Client: What is the target, and where does the antibody sit on it?

Consultant: It is lipoxygenase homology domain-containing protein 1-like isoform X1 from Physella acuta, possibly just one domain. The site spans partly hydrophobic strands and neighbouring loops with acidic residues. All structures and binding outcomes here are computed, not measured.

Client: Here is the target: MSYVTVFGLLCLAVSIQTELTTKTPYIITVKTGTKFAAGTDATVFMKLNGLKGTTSKVVIEDKNATYFEMNCADHFIIMDDDVGQITSIEIGHDNSGIGPGWFLDNVEVAQVIGVYDNITEVPSLIKTRFDLQEWIPKDEKSKKLVKIITATSTETKPI

And the starting antibody Fv, numbered sequentially along each chain: VH: QVQLVQSGAEVKKPGSSVKVSCKTSGGSILLSFINWVRQAPGQGPEWMGRVLPILDDTNYAQKFQGRITITADKSTSTAYMELSSLTSEDTAIYYCARAQRHRKRESLDYWGQGTLVTVSS VL: QSVLTQPPSASGTPGQRVTISCSGSSSNIGDSYVNWYQHLPGTAPKLLMSSNDKRPSGVPARFSGSKSGTSASLAISGLRSEDEADYYCASADIETDTLVFGGGTKLTVL

Computed backbone of the complex, before any changes:
């Protein structure tokens, strides 16, 4: 009854709750290509599909700034459940605004693996590249403004 | 609370290099953009460049390309800015500053105390 | 020369409202957020206003910011002697992929 029963239940409950809500960072770099009018004014969204699951939908919406402009790289850092090694992404736009067509060059997603506080394990970075080099067009007849892009390459390196 | 502590003042001769350090405590350097800004006497602030340490991704102002190198030591949470081929025009107070978001929303929310670099013969 | 244009000085008496303008272009203020920094001589600059009109924790409500087109404005109501400082606007510039600053406005409280 003393420390084992009561503390065990309390600690287990807290540990389970903490572990169930653990989030990991994803560092997403989106490169808009260099073609004329490559940028988009539309709201952009994405999902990251991995071996263990899929992230929540990431939505980039901003009334006071423009992202995804010609020849620019944009960095986004999100926190979500660990989906394992990313094998594909879903990326697209909602066809809003005045120039919604978008020439996407590539996306790169970096994930941290390992524990920063673990002296027996060195944290590593998994970088997964997704090349598209295509238009995600303005859609006047189709509602399919989403591309599913399979990983082009994966690189692991120590942090 | 986040603190950025910089290395001390330096006096340099023309043609030499300076390397200024910026140690971050009270927060992770890995997911922060560490920027370098200088202010010469009688001038407004001038952005020099930034690094995103987790990716080793750097961006430099064109004026400094070829003689600036910005790095980060992730294990010590310390960023460095090295400027070579110094002239008297490089005499300034050099600041490091943190941002949590990329360029469009890049607010420099914490600044180091500044490092005076004097270039004289 | 600074990329963003500010008046070199401003003044007011205690209790007055003072505004400081910042003029840029479509490649910076027109397409990016504006931040404001307060700089007391001998100290590091301090983030005073972020994202056009957002007040960081610890900044008095008498400070406010706005953006319209390629211009931005910082307003200080109920002016106090401790507001005497240099004020800088800043923005990203999409053509150069840099941060750009104004030349600063020296605010004097009379």
């Amino acid at each position: 009854m003393s420390y084992v029963t009561v503390f065990g239940l309390l600690c287990l409950a807290v540990s389970i709750q903490t572990e169930l809500t653990t989030k990991t960072p994803y560092i997403i770099t989106v490169k808009t290509g260099t073609k004329f009018a490559a940028g988009t004014d539309a709201t952009v969204f994405m999902k990251l599909n991995g071996l263990k699951g899929t992230t929540s939908k990431v939505v980039i919406e901003d009334k006071n700034a423009t992202y995804f402009e010609m020849n620019c790289a944009d960095h986004f850092i999100i926190m979500d459940d660990d989906v394992g090694q990313i094998t594909s992404i879903e990326i697209g736009h909602d066809n809003s605004g005045i120039g919604p067509g978008w020439f996407l060059d590539n996306v790169e997603v970096a994930q941290v693996i390992g524990v920063y506080d673990n002296i027996t394990e060195v944290p590593s970075l998994i970088k997964t590249r997704f090349d598209l080099q295509e238009w995600i067009p303005k859609d006047e007849k189709s509602k399919k403004l989403v591309k599913i892009i399979t990983a082009t390459s994966t690189e692991t390196k120590p942090i | 609370q986040v603190q950025l502590v910089q290395s001390g003042a330096e006096v340099k001769k023309p043609g030499s290099s300076v390397k200024v350090s910026c140690k971050t405590s009270g927060g992770s350097i890995l997911l922060s953009f560490i920027n370098w800004v200088r202010q010469a006497p009688g001038q407004g602030p001038e952005w020099m460049g930034r690094v995103l340490p987790i990716l080793d991704d750097t961006n430099y102002a064109q004026k400094f390309q070829g003689r600036i190198t910005i790095t980060a030591d992730k294990s010590t949470s310390t960023a460095y800015m090295e400027l070579s081929s110094l002239t008297s025009e490089d005499t300034a107070i050099y600041y490091c500053a943190r941002a949590q978001r990329h360029r469009k929303r890049e607010s420099l929310d914490y600044w180091g105390q500044g490092t005076l670099v004097t270039v004289s013969s | 020369q600074s990329v963003l244009t500010q008046p070199p000085s401003a003044s007011g008496t205690p209790g007055q409202r003072v505004t400081i303008s910042c003029s840029g272009s479509s490649s910076n203020i027109g397409d990016s957020y504006v931040n404001w920094y307060q700089h007391l001589p001998g100290t590091a600059p301090k983030l005073l206003m972020s994202s056009n009109d957002k007040r960081p924790s610890g900044v008095p409500a008498r400070f406010s910011g706005s953006k319209s087109g390629t211009s931005a404005s910082l307003a200080i109501s109920g002016l106090r002697s401790e507001d005497e400082a240099d004020y800088y606007c800043a923005s990203a510039d999409i053509e150069t992929d840099t941060l750009v600053f104004g030349g600063g406005t020296k605010l004097t409280v009379l």

The first trial changes heavy-chain arginine 103 to serine and light-chain aspartate 31 to arginine. The original arginine touches target Cys72 and pairs with Asp74; the aspartate hydrogen-bonds to target Thr66, close to Glu69. What happens?

Consultant: Predicted affinity rises, making this the parent, the design that later changes build on. Heavy-chain Ser103 rests against target His75, and light-chain Arg31 forms a salt bridge with target Glu69. Turning repulsion into attraction plausibly helps, though either change could be responsible.

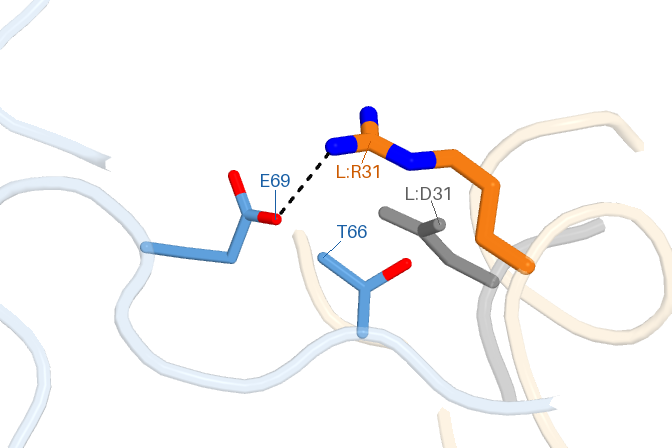
Light-chain aspartate 31 to arginine near target Thr66 and Glu69, with the old side chain gray, the new orange and target residues blue. Each close-up shows one of several predicted models, with close polar atoms joined by dashes; a bond that most other predictions lack is treated as absent in the text.

Client: Next come heavy-chain serine 28 to phenylalanine, heavy-chain serine 103 to glutamine and light-chain arginine 31 to glutamate. The first serine has no stable contact; the other two residues meet target His75 and Glu69.

Consultant: This is a far poorer predicted binder, with no reliable placement on the target. The glutamate may repel target Glu69, but the three effects cannot be separated.

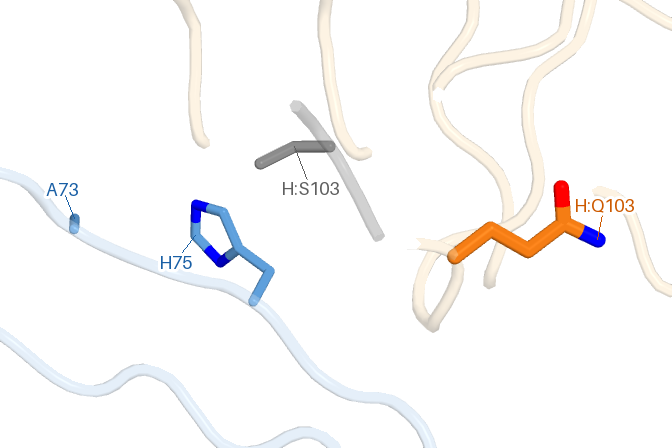
Heavy-chain serine 103 to glutamine, overlaid on the parent's pose near target Ala73 and His75.

Client: What about heavy-chain leucine 55 to glycine? The leucine lies against target Ile27.

Consultant: The change is predicted to be harmful. Glycine makes no lasting contact and the antibody sits differently, suggesting that the leucine's hydrophobic bulk helps position it.

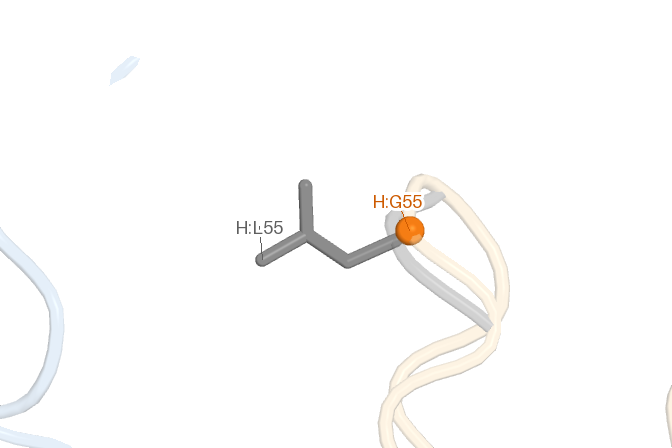
Heavy-chain leucine 55 to glycine, with the parent overlaid on the new pose.

Client: And heavy-chain serine 28 to phenylalanine, leucine 30 to alanine and phenylalanine 33 to valine? Only Phe33 has a steady partner, target His75.

Consultant: Predicted affinity falls sharply, and no dependable pose emerges. Losing the ring against target His75 is one possible cause, although the other changes may contribute.

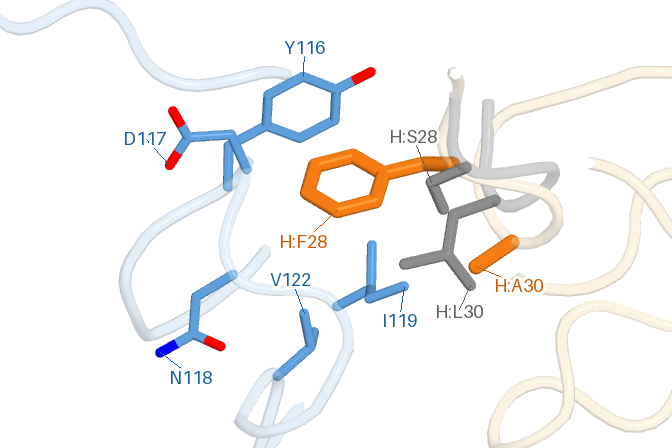
Heavy-chain serine 28 to phenylalanine and leucine 30 to alanine, overlaid on the parent's pose near target Tyr116, Asp117 and Ile119.

Client: Suppose we change light-chain arginine 31 to lysine, where it pairs with target Glu69?

Consultant: That is predicted to be harmless but no gain, so the parent stays. Lysine lacks the salt bridge, instead lying against target Thr66 and hydrogen-bonding backbone to backbone, which may compensate.

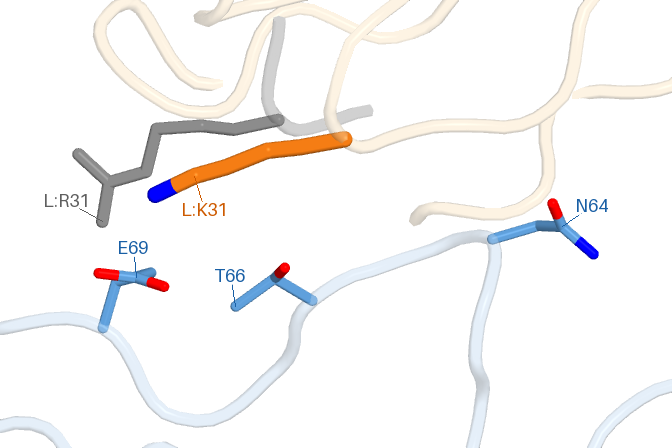
Light-chain arginine 31 to lysine near target Asn64, Thr66 and Glu69.

Client: How about heavy-chain serine 28 to arginine and aspartate 56 to serine? Neither original residue consistently touches the target.

Consultant: Predicted affinity is about level, and neither change is kept. Arg28 only grazes target Asp117 and Ser56 finds no partner, so both heavy-chain positions seem peripheral.

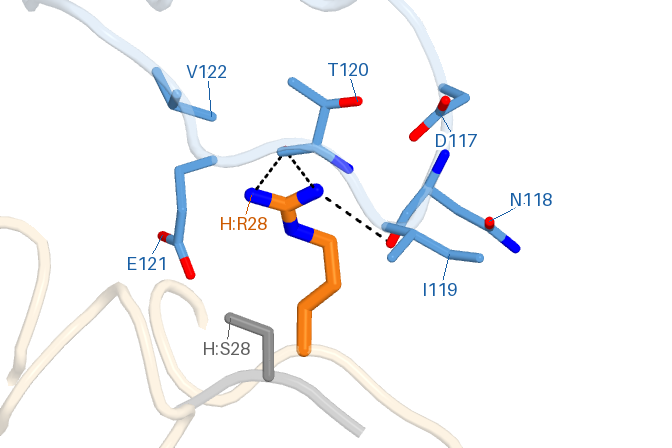
Heavy-chain serine 28 to arginine near target Asp117 through Val122.

Client: Then heavy-chain arginine 101 to isoleucine? This arginine also lacks a stable contact.

Consultant: The variant is expected to be a stronger binder and becomes the parent. Isoleucine nestles against target Ile27, His75, Phe76 and Ile77, a largely nonpolar patch that probably suits it better than a charged residue. Heavy-chain Leu55 shifts from target Ile27 to Lys127, and heavy-chain Ser103 gains packing and a backbone hydrogen bond with target Tyr67.

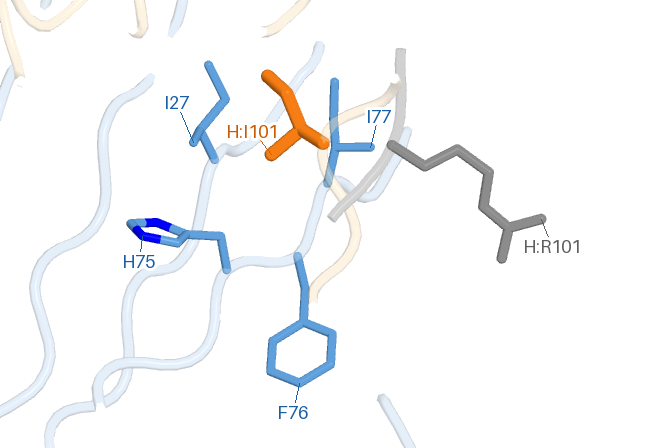
Heavy-chain arginine 101 to isoleucine near target Ile27, His75, Phe76 and Ile77, with the earlier binder overlaid on the new pose.

Client: Now take heavy-chain isoleucine 54 to valine and arginine 105 to lysine. The isoleucine contacts target Ile27 and Leu125; the arginine pairs with target Asp62.

Consultant: Together they give a better predicted binder, and both carry forward. Valine retains only target Ile27, while lysine just brushes target Asp62 and Tyr67. These sparser contacts do not explain the gain.

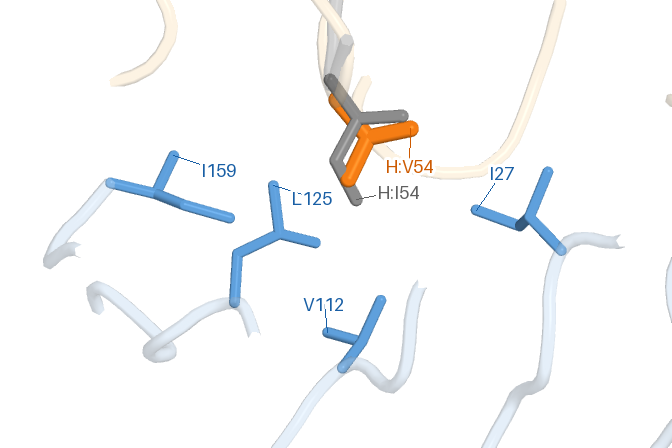
Heavy-chain isoleucine 54 to valine near target Ile27, Val112 and Leu125.

Client: What of heavy-chain serine 28 to arginine and serine 103 to phenylalanine, with light-chain asparagine 52 to glutamate? The first serine is unengaged; the second touches target Asp74 and makes backbone hydrogen bonds with Tyr67 and His75. The asparagine skims target Asn64.

Consultant: Predicted affinity falls steeply. The arginine bonds to target Val115's backbone, the glutamate has no steady partner, and the phenylalanine contacts target Ile60, Tyr67, Phe68 and Asp74 through Phe76. However, the serine's hydrogen bonds disappear, as does the backbone bond from heavy-chain Ile101 to target Ile77. The ring may disrupt that close backbone fit despite its extra packing.

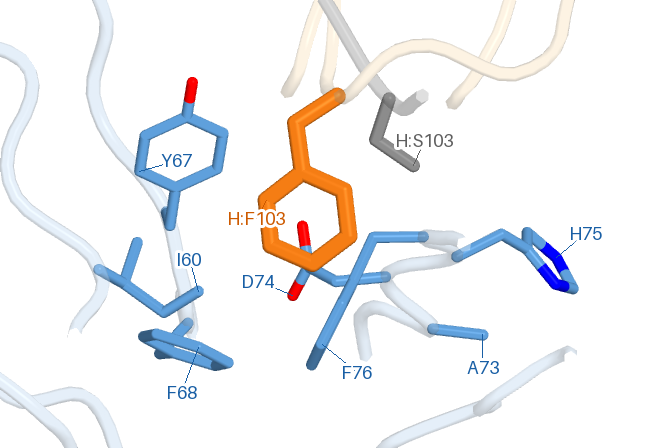
Heavy-chain serine 103 to phenylalanine near target Ile60, Tyr67, His75 and Phe76.

Client: Consider heavy-chain serine 28 to tryptophan and isoleucine 101 to phenylalanine. The serine is free; the isoleucine touches target Ile27 and Ile77, with that backbone bond.

Consultant: The pair is predicted to be harmful. Tryptophan reaches target Val115 and Pro123, while phenylalanine covers target Ile27 and His75 through Ile77 without the backbone bond. That loss may matter, though the tryptophan could share the blame.

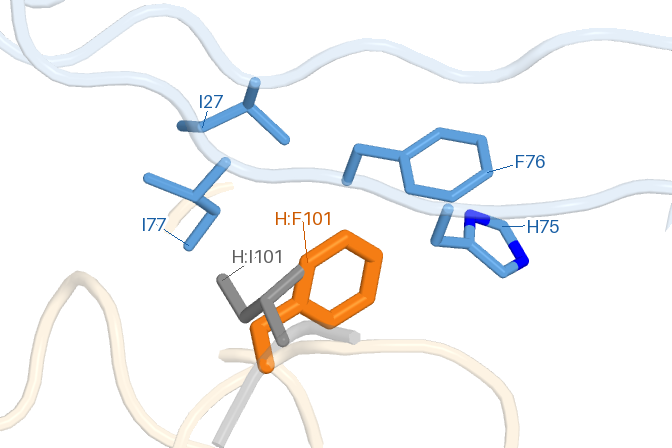
Heavy-chain isoleucine 101 to phenylalanine near target Ile27, His75, Phe76 and Ile77.

Client: And heavy-chain aspartate 56 to valine with lysine 105 to glutamate? The aspartate has no regular partner; the lysine lightly touches target Asp62 and Tyr67.

Consultant: This is expected to be a much weaker binder, and its placement is uncertain. Repulsion between the glutamate and target Asp62 is plausible, but the valine's effect is unknown.

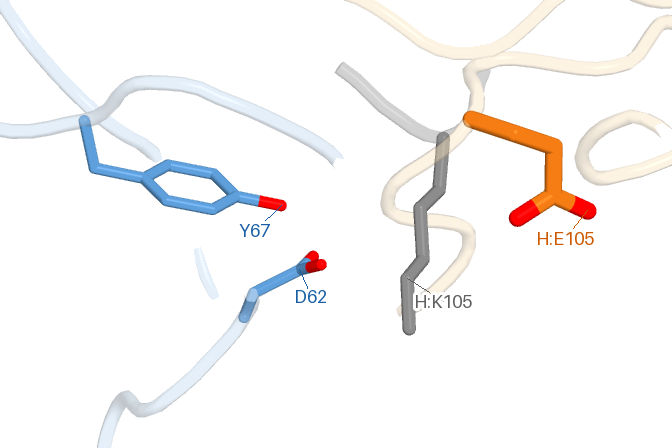
Heavy-chain lysine 105 to glutamate, overlaid on the parent's pose near target Asp62 and Tyr67.

Client: What does heavy-chain isoleucine 101 to serine do alone, given the isoleucine's contacts with target Ile27 and Ile77?

Consultant: Predicted affinity falls. Serine still touches target Ile77 but loses Ile27 and the backbone bond. It is probably too small and polar for this patch.

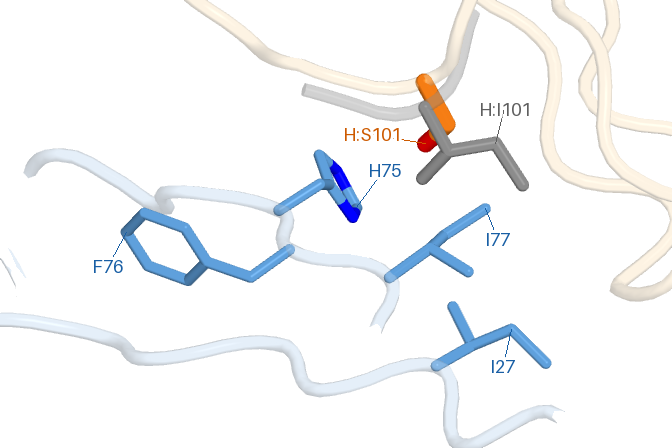
Heavy-chain isoleucine 101 to serine near target Ile27, Phe76 and Ile77.

Client: Another trial combines heavy-chain isoleucine 101 to valine and serine 103 to glutamine. The originals bond backbone to backbone with target Ile77 and His75, respectively.

Consultant: The result is a far poorer predicted binder. Valine merely rests on target Ile77, glutamine holds no contact, and both bonds vanish. Heavy-chain His102 also trades target Tyr67 and Phe76 for Ile77, suggesting the whole loop fits less well.

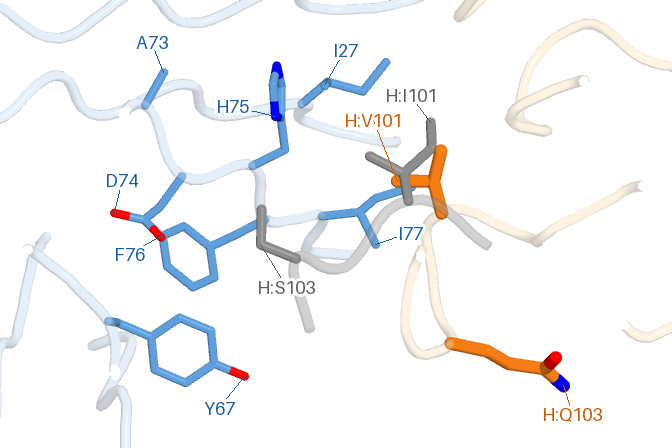
Heavy-chain isoleucine 101 to valine and serine 103 to glutamine near target Tyr67, His75 and Ile77.

Client: How about heavy-chain leucine 55 to isoleucine, with light-chain serine 32 to tyrosine and tyrosine 33 to leucine? In the parent, the leucine contacts target Leu125 and Lys127, the serine grazes target Asn64 and Ala65, and the tyrosine touches those last two and hydrogen-bonds to target Asp62.

Consultant: These are predicted to be very harmful together. Heavy-chain Ile55 makes only glancing contacts, light-chain Tyr32 brushes target Cys72, and light-chain Leu33 keeps only target Asn64. Heavy-chain Ile101 loses its backbone bond too, so looser packing at the edges may unsettle the centre.

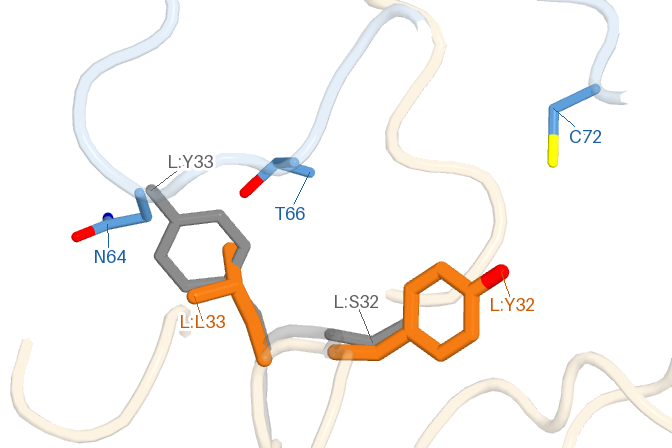
Light-chain serine 32 to tyrosine and tyrosine 33 to leucine near target Asn64, Thr66 and Cys72, with the parent overlaid on the new pose.

Client: What follows from heavy-chain leucine 31 to tyrosine, histidine 102 to tryptophan and lysine 105 to arginine? The leucine meets target Pro25 and Ile77, the histidine meets target Tyr67 and Phe76, and the lysine skims target Asp62 and Tyr67.

Consultant: Predicted affinity rises, and all three are kept. Tyrosine adds target Ile27 and Val112, tryptophan hydrogen-bonds to target Tyr67 while retaining Phe76, and arginine only grazes target Tyr67. Heavy-chain Lys74 and Ser75 gain target Tyr116, although light-chain Tyr33 loses target Asp62. The larger aromatics may cover the surface better, but no change is isolated.

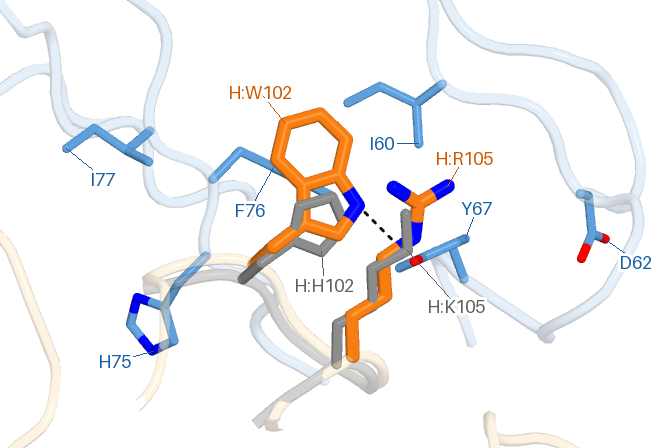
Heavy-chain histidine 102 to tryptophan and lysine 105 to arginine near target Asp62, Tyr67 and Phe76.

Client: Which design comes out best overall?

Consultant: That one, a far better predicted binder than the start, with a confidently modelled interface: VH: QVQLVQSGAEVKKPGSSVKVSCKTSGGSILYSFINWVRQAPGQGPEWMGRVLPVLDDTNYAQKFQGRITITADKSTSTAYMELSSLTSEDTAIYYCARAQIWSKRESLDYWGQGTLVTVSS VL: QSVLTQPPSASGTPGQRVTISCSGSSSNIGRSYVNWYQHLPGTAPKLLMSSNDKRPSGVPARFSGSKSGTSASLAISGLRSEDEADYYCASADIETDTLVFGGGTKLTVL

It carries heavy-chain Tyr31, Val54, Ile101, Trp102 and Ser103, plus light-chain Arg31. Heavy-chain Arg105 is back as it began.

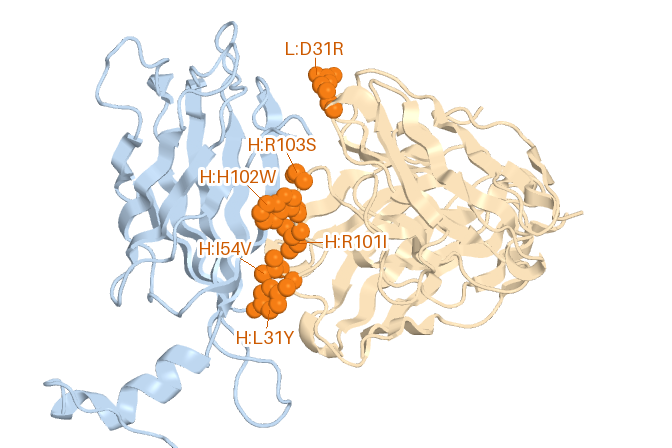
The final complex, with the target pale blue, the binder pale orange and side chains that differ from the start as orange spheres.

Client: So what does this target want from a binder?

Consultant: The predictions favor hydrophobic cover over target Ile27, Phe76 and Ile77, with backbone pairing along the His75 to Ile77 strand. Single changes support isoleucine at heavy-chain 101 and leucine over glycine at heavy-chain 55. Combined changes suggest aromatics at heavy-chain 31, 33 and 102 and light-chain 33, and a small serine at heavy-chain 103. Near target Glu69, arginine and lysine serve about equally at light-chain 31.

They disfavor arginine or serine at heavy-chain 101 and, less certainly, bulk at heavy-chain 103 or acidic residues at light-chain 31 and heavy-chain 105. Extra contacts appear to be a poor trade when they cost the backbone hydrogen bonds.